Designing an antibody Fv against a putative excisionase

The target, a putative excisionase from Hyphomicrobiales or possibly one domain of it, has this sequence: MDNYKTIVSISEIAHEYGVSRTTIYAEIKAKRLTAKKLGNRTLIRRTDAEAWYAALPDLDTSREAA

The starting binder consists of heavy and light variable domains: VH: EVQLQQSGPELVKPGASVKMSCKASGYTSTNAFVNWVKQSHGKSLEWIGRIYVKVDKTFYNQKFKGKATLTVDKSSRTAHMELRSLTSADSALYFCVRRDLDDPYLTGYWGQGTTVTVSS VL: DILLTQSPAILSVSPGERVSFSCRASQSVSSPLHWYQQRTNGSPRLVIKYASTLDSGIPSRFSGSGSGTDFTLSINSVESEDIADYYCQQNIGLRSTFGGGTKLEIK

Co-folded model of the target and the binder:
């Protein structure tokens, strides 16, 4: 029974977080999202994705006059 | 290995605030979430929110926004939850739950709970 | 926004019987689902993690199965120490949701 994976693909994380695969690749390249490579596969731990999302800045509206 | 000690029971008046603590001992890291869970009469469990210790970022169940405030003191390894404007509906058992993100097979360590009783 | 519905509210069985607990999610997601045991006056204790993985120290009579929206916790041969409330829990992104619980009683 393989109904949940602790290590997931870029496509799976993109789907789960509602972002594009291109965004996930960019975050990995920027080293904000930890990933590992096994051959031609990119492997992402779910807990690293959780840490990545938790560390993203909050949406904050800056005042233009300031 | 990780042990969580929560502060003692609270008997408080309606309208007051209460701040409870959850202190971690043993081997801990800052790459962790501290979650808070309410257990009401009838035994239901509700997730209140969590704080990501590393960057002090909080995430709340919408139901508890404005009711609960989560903070953490990294140097003392102590997380706090403040509940404000207490009513009898806030009388419950409150758990803290620490989850270390460097160990993906651990879903959390639970404290013993803090009982809050709002006197009528 | 995922609701977890546990059924039935109460299971009454004799010692040695097989029992199954049901947890249904309102939406199908590939999110972790966990099962907790809570004995009277105790804190919840993890029993099954990631739908089917036994947590350390949990007897092998416990098992978990299911995917998508339907999840099951089973005890092959119920013992008196298994009297407790059982909860499913799912994390969706950074949010967490608990089921309403199922009470296990021994006749």
């Amino acid at each position: 029974m393989d109904n949940y994976k602790t290590i997931v693909s870029i496509s799976e994380i993109a789907h789960e977080y509602g972002v594009s695969r291109t965004t996930i690749y960019a975050e990995i390249k920027a080293k904000r999202l930890t990933a590992k490579k096994l051959g031609n596969r990119t492997l992402i731990r779910r807990t690293d994705a959780e840490a990545w999302y938790a560390a993203l800045p909050d949406l904050d509206t800056s005042r233009e006059a300031a | 290995e990780v042990q969580l000690q929560q502060s003692g029971p609270e008997l408080v008046k309606p309208g007051a605030s209460v701040k409870m603590s959850c202190k971690a001992s043993g081997y801990t890291s800052t790459n962790a979430f501290v979650n808070w869970v309410k257990q009401s009469h009838g035994k239901s469990l509700e997730w209140i929110g969590r704080i990501y210790v590393k960057v002090d970022k909080t995430f709340y169940n919408q139901k508890f926004k404005g009711k609960a405030t989560l903070t953490v003191d990294k140097s003392s390894r102590t997380a706090h939850m403040e509940l404000r404007s207490l009513t009898s509906a806030d009388s419950a058992l409150y758990f803290c739950v620490r989850r270390d993100l460097d160990d993906p097979y651990l879903t959390g360590y639970w404290g013993q709970g803090t009982t809050v009783t709002v006197s009528s | 926004d995922i609701l977890l519905t546990q059924s039935p509210a109460i299971l009454s069985v004799s010692p040695g019987e097989r029992v199954s607990f049901s947890c249904r999610a309102s939406q199908s997601v590939s999110s972790p689902l966990h099962w907790y045991q809570q004995r009277t006056n105790g804190s919840p204790r993890l029993v099954i993690k990631y739908a089917s993985t036994l947590d350390s120290g949990i007897p092998s009579r416990f098992s978990g199965s299911g995917s998508g929206t339907d999840f099951t916790l089973s005890i092959n041969s119920v013992e008196s120490e298994d009297i407790a409330d059982y909860y499913c829990q799912q994390n969706i992104g950074l949010r967490s949701t608990f089921g309403g619980g199922t009470k296990l009683e021994i006749k």

The site spans the target's N-terminal loop, helical stretches at His15 to Tyr17 and Arg46 to Ala55, and the segment that follows. Residues are numbered sequentially along each chain, not by an antibody convention. Every structure here is computed and every outcome inferred from those structures, with nothing measured. Each design is made from the best design so far, initially the starting Fv, which has no reliable placement on the target.

Design 1 makes heavy Leu101→Tyr in CDR-H3 and light Ala51→Asp in CDR-L2. Neither original residue has contacts we can assign. As a result of these mutations, predicted affinity decreases. The variant has no reliable placement either, so contacts cannot explain the decline.

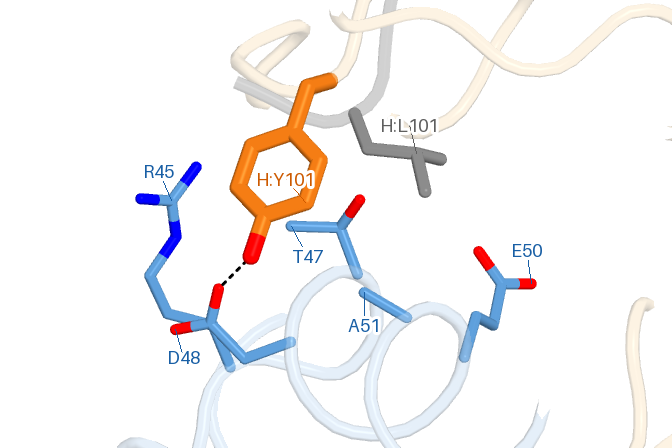
Heavy Leu101→Tyr near target Thr47, Glu50 and Ala51, with the old side chain gray, the new one orange and target residues blue. These views use one predicted model apiece and draw its polar contacts as dashes; some don't hold up in repeat predictions, and the text doesn't count them.

Design 2 puts larger aromatics at two positions without known partners, through heavy Tyr52→Trp in CDR-H2 and heavy Leu101→Phe. Introducing them lowers the predicted affinity. The extra bulk produces no defined interface.

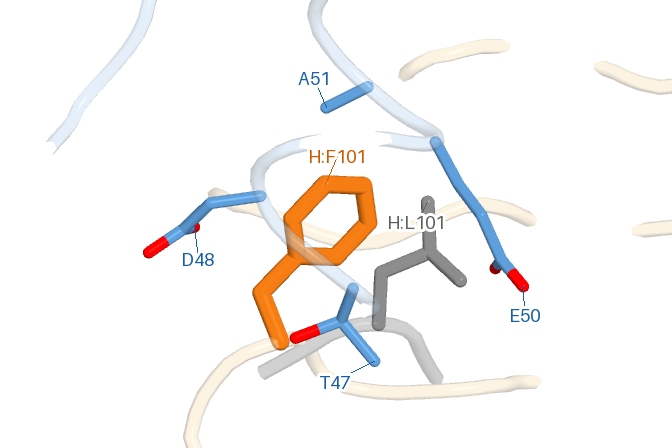
Heavy Leu101→Phe near target Thr47, Glu50 and Ala51.

Design 3 alters CDR-H3 with heavy Asp102→Pro and Tyr105→His, again with no established contacts to go on. The computed ranking places it below the best design so far. Proline restricts a loop and removes a charge here, but without a dependable structure we cannot say whether either matters.

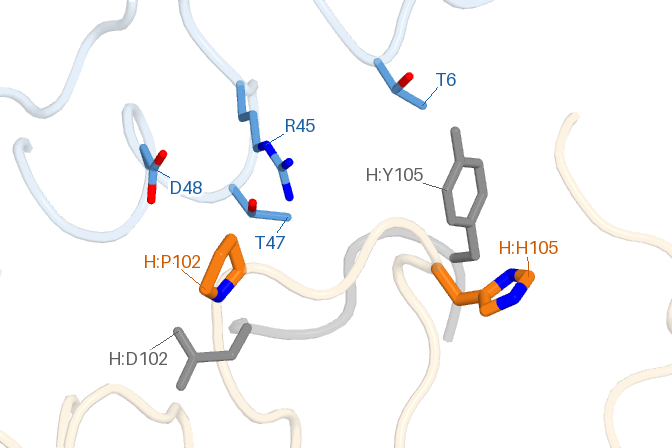
Heavy Asp102→Pro and Tyr105→His near target Thr6, Arg45, Thr47 and Asp48.

Design 4 pairs heavy Phe33→Arg in CDR-H1 with heavy Leu101→Phe, both at positions whose partners are unknown. With these mutations, expected affinity falls. The placement remains uncertain, and we keep the starting Fv.

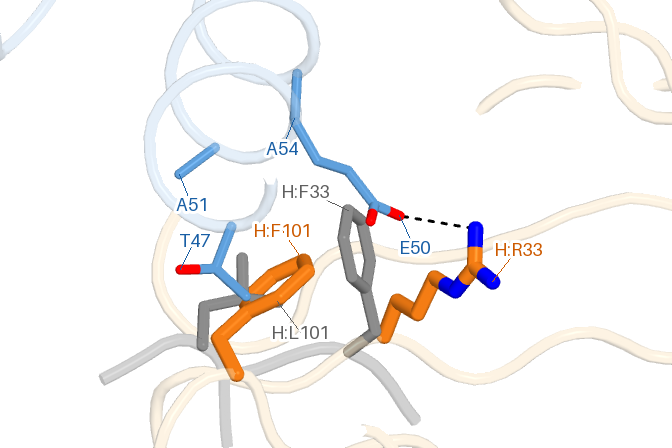
Heavy Phe33→Arg and Leu101→Phe near target Thr47, Glu50, Ala51 and Ala54.

Design 5 makes only heavy Leu106→Gly, removing a CDR-H3 side chain with no assigned contact. Introducing it raises the predicted affinity, and this becomes the best design so far. The Fv now settles on the target, although the glycine makes no lasting contact itself. Losing the leucine may relieve crowding or let the loop adopt a more suitable shape.

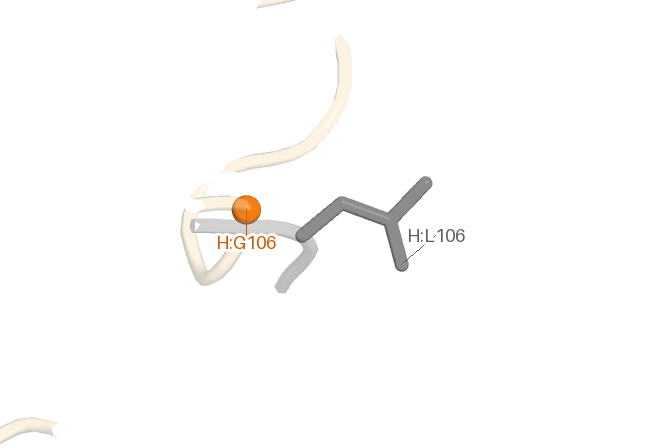
Heavy Leu106→Gly, with no target residue near enough to draw.

Design 6 combines heavy Arg99→Lys, heavy Leu101→Ile and light Arg95→Lys. In CDR-H3, Arg99 forms a salt bridge with target Glu50, while Leu101 rests against target Thr47 and Ala51 and hydrogen-bonds to Thr47 through backbone. Light Arg95, in CDR-L3, has no stable partner. The prediction puts this variant far below the best design so far. The defined interface disappears. These mutations look conservative, but lysine lacks arginine's broad hydrogen-bonding group and isoleucine branches nearer the backbone, and either difference could spoil a close fit.

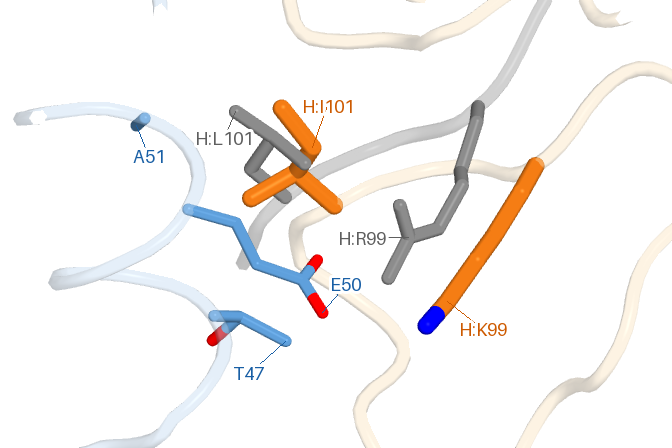
Heavy Arg99→Lys and Leu101→Ile beside target Thr47, Glu50 and Ala51.

Design 7 makes heavy Tyr52→Asp and light Pro32→Glu. The tyrosine lies against target Ala51 and Ala54, and the CDR-L1 proline against target Tyr4. As a result of the pair, predicted affinity drops sharply. No reliable placement survives, plausibly because both mutations put a charge where a ring covered largely nonpolar surface.

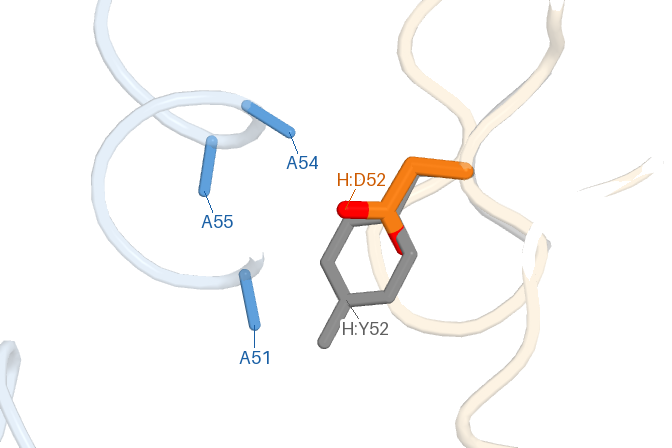
Heavy Tyr52→Asp, laid onto the earlier design's pose, beside target Ala51, Ala54 and Ala55.

Design 8 makes heavy Tyr52→Leu and Arg99→Gln, changing the residues that cover the target's alanines and pair with its Glu50. Introducing these greatly reduces the expected affinity. The model no longer places the Fv with confidence. Leucine stays hydrophobic but lacks a flat ring, and neutral glutamine cannot form a salt bridge, so either may be responsible.

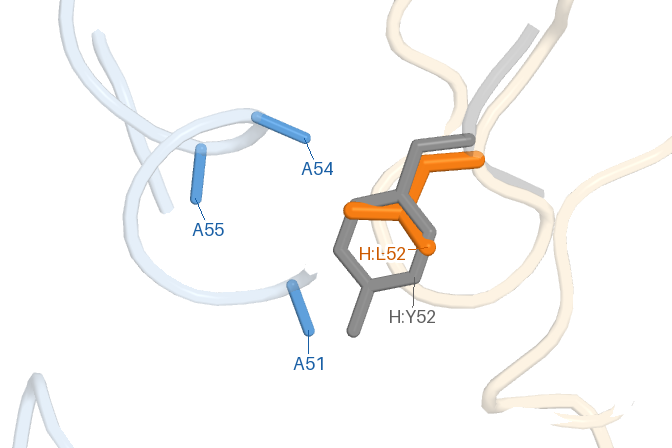
Heavy Tyr52→Leu beside target Ala51, Ala54 and Ala55.

Design 9 revisits those same contacts with heavy Tyr52→Asn and Arg99→Pro. The computed ranking sets it well beneath the best design so far. Its placement is again uncertain. Small, polar asparagine probably covers the alanines poorly, while proline removes the charge and may distort CDR-H3.

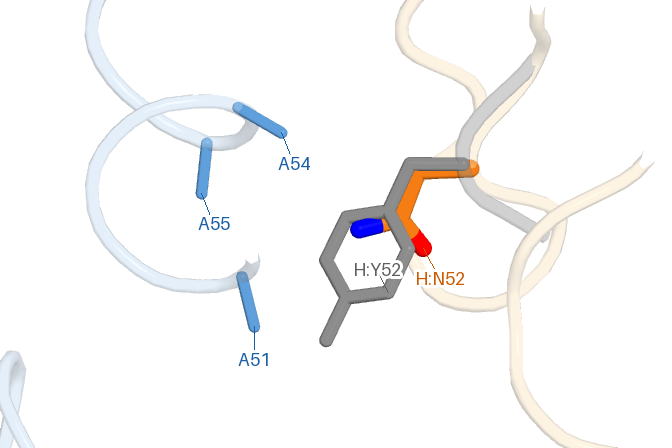
Heavy Tyr52→Asn, laid onto the earlier design's pose, beside target Ala51, Ala54 and Ala55.

Design 10 combines heavy Tyr52→Lys with light Ser30→Asp and Leu94→Ile. Besides the tyrosine on the alanine patch, this changes a CDR-L1 serine with no regular partner and a CDR-L3 leucine touching target Tyr53 and Ala54. With these mutations, predicted affinity falls steeply. No trustworthy interface remains, perhaps because two neighbouring nonpolar contacts are disturbed together.

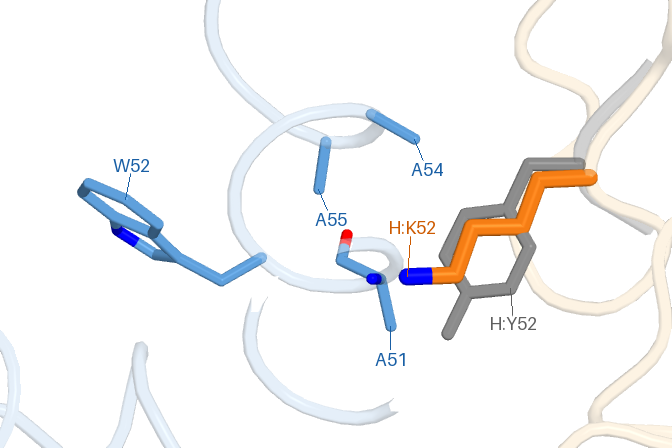
Heavy Tyr52→Lys, laid onto the earlier design's pose, near target Ala51, Trp52, Ala54 and Ala55.

Design 11 makes heavy Phe33→Lys and Tyr52→Phe. Phe33 sits against target Glu50 and Ala54, next to the surface that Tyr52 covers. Introducing the pair markedly lowers the modelled affinity. The Fv loses its defined position. A lysine near Glu50 looks attractive, but may not replace the packing of a ring, and the lost tyrosine hydroxyl could also matter. Position 52 never changes alone in these designs, so its own contribution stays uncertain. We keep design 5.

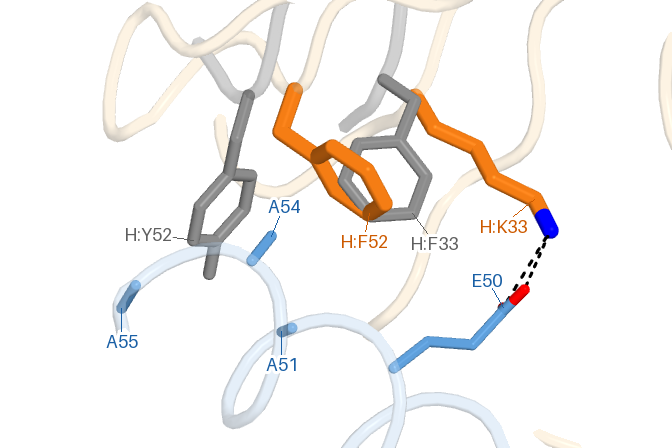
Heavy Phe33→Lys and Tyr52→Phe beside target Glu50, Ala51, Ala54 and Ala55.

Design 12 makes light Pro32→Arg, Thr53→Tyr and Ile92→Leu. Pro32 touches target Tyr4, whereas Thr53 in CDR-L2 and Ile92 in CDR-L3 have no consistent contacts. The prediction places it above the best design so far, and all three mutations carry forward. Light Tyr53 lies against target Met1 and Asp2, hydrogen-bonding to both backbones and further to Asp2. Light Arg32 keeps the Tyr4 contact, though near the like charge of target Arg46, and light Leu92 remains unengaged. The Fv shifts, bringing heavy Tyr52 and Lys57 against target Ala55. The new tyrosine's longer reach is a likely contributor, but the three effects cannot be separated.

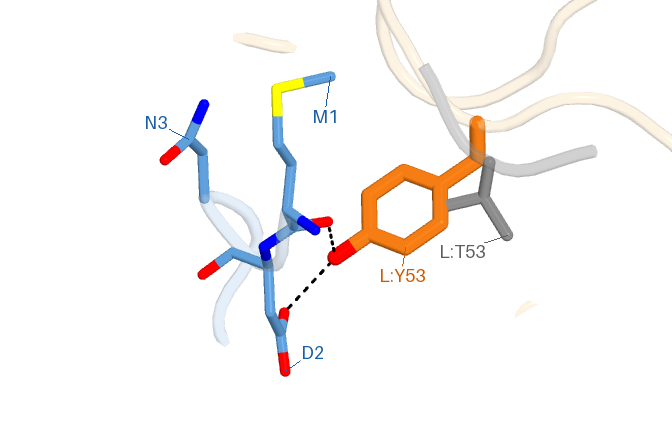
Light Thr53→Tyr beside target Met1, Asp2 and Asn3.

Design 13 makes heavy Gly108→Glu, at a CDR-H3 position without a stable contact, and light Tyr53→Thr, reverting the residue that holds the target's N-terminus. As a result, predicted affinity decreases. The placement becomes unreliable. This fits a useful role for the tyrosine, although the glutamate might also disturb its own loop.

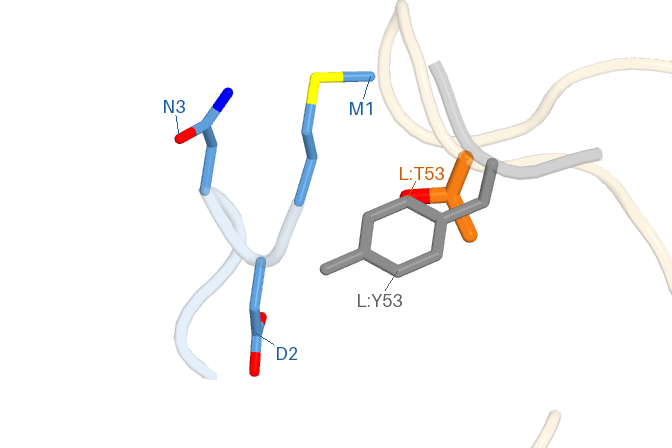
Light Tyr53→Thr, laid onto the earlier design's pose, near target Met1, Asp2 and Asn3.

Design 14 makes heavy Tyr105→Ser and light Asn91→Asp. The tyrosine rests on target Tyr4 and Thr6, while the CDR-L3 asparagine has no regular partner. Introducing these increases the predicted affinity, and both are kept. Neither new residue makes a persistent target contact, but the Fv moves. Light Arg32 and Leu92 now touch target Glu16, and light Tyr50 meets target Arg46. Heavy Pro104 leaves target Thr6, and light Arg32 leaves target Tyr4. The benefit seems indirect, perhaps because removing a bulky ring lets the light chain seat differently.

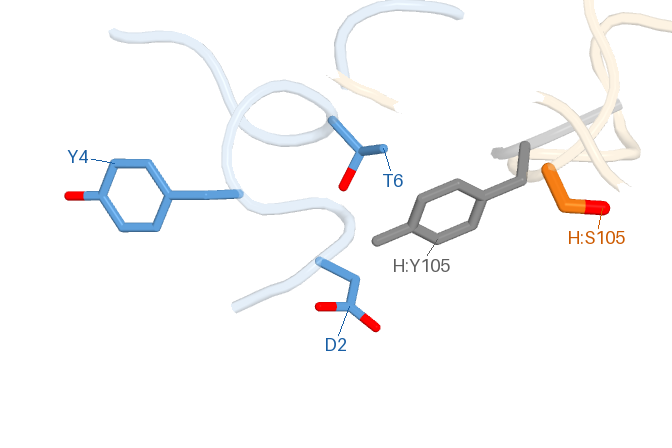
Heavy Tyr105→Ser near target Asp2, Tyr4 and Thr6.

Design 15 changes CDR-L1 with light Ser31→Asp and Leu33→Phe. The serine only grazes target Lys5, and the leucine has no lasting target contact. The computed ranking puts it above the best design so far, and both mutations are retained. Light Asp31 forms a salt bridge with target Arg46, which may outweigh its closeness to the negative target Glu16. Light Phe33 stays out of contact, so any effect it has is probably on loop shape. Heavy Pro104 gains a backbone hydrogen bond with target Tyr4, and light Tyr53 gains one to the backbone of target Asn3.

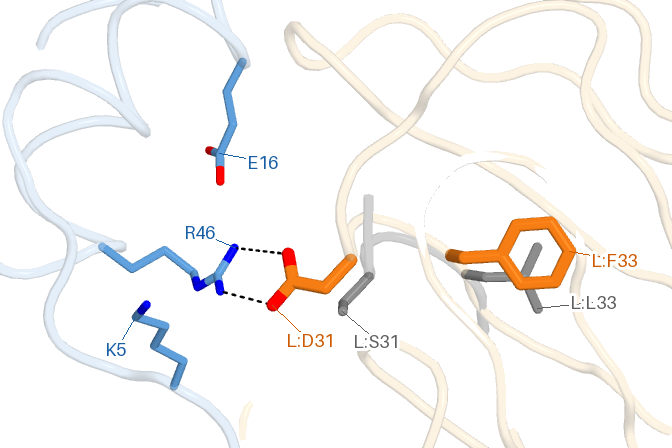
Light Ser31→Asp and Leu33→Phe, with target Lys5, Glu16 and Arg46.

Design 15 is the best overall, with a confidently modelled interface and a predicted ranking far above the start. It carries heavy Tyr105→Ser and Leu106→Gly, and light Ser31→Asp, Pro32→Arg, Leu33→Phe, Thr53→Tyr, Asn91→Asp and Ile92→Leu.

Its sequence is: VH: EVQLQQSGPELVKPGASVKMSCKASGYTSTNAFVNWVKQSHGKSLEWIGRIYVKVDKTFYNQKFKGKATLTVDKSSRTAHMELRSLTSADSALYFCVRRDLDDPSGTGYWGQGTTVTVSS VL: DILLTQSPAILSVSPGERVSFSCRASQSVSDRFHWYQQRTNGSPRLVIKYASYLDSGIPSRFSGSGSGTDFTLSINSVESEDIADYYCQQDLGLRSTFGGGTKLEIK

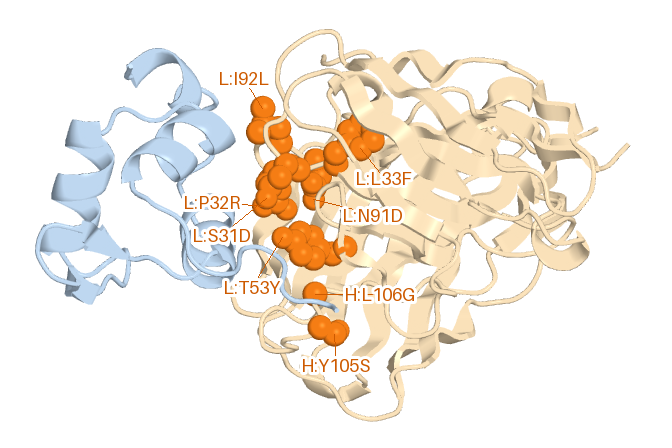
The final complex, with the target pale blue, the binder pale orange and side chains that differ from the start as orange spheres.

The predictions favor nonpolar cover for target Ala51, Ala54 and Ala55, supplied chiefly by the rings of heavy Phe33 and Tyr52, with heavy Val55 and Leu101 alongside. Light Leu94 extends that packing to target Tyr17 and Glu50. They also favor matched charges: heavy Arg99 for target Glu50, light Arg32 for target Glu16 and Glu50, light Asp31 for target Arg46, and light Arg95 for target Asp60. At the target's N-terminal loop, light Tyr50 and Tyr53 provide aromatic packing against Tyr4, with Tyr53 also hydrogen-bonding to the backbone.

Away from direct contact, the models favor small residues at heavy 105 and 106. They argue against replacing heavy Tyr52 or Arg99 and against putting charges on the alanine patch, with the caution that each such mutation comes with others.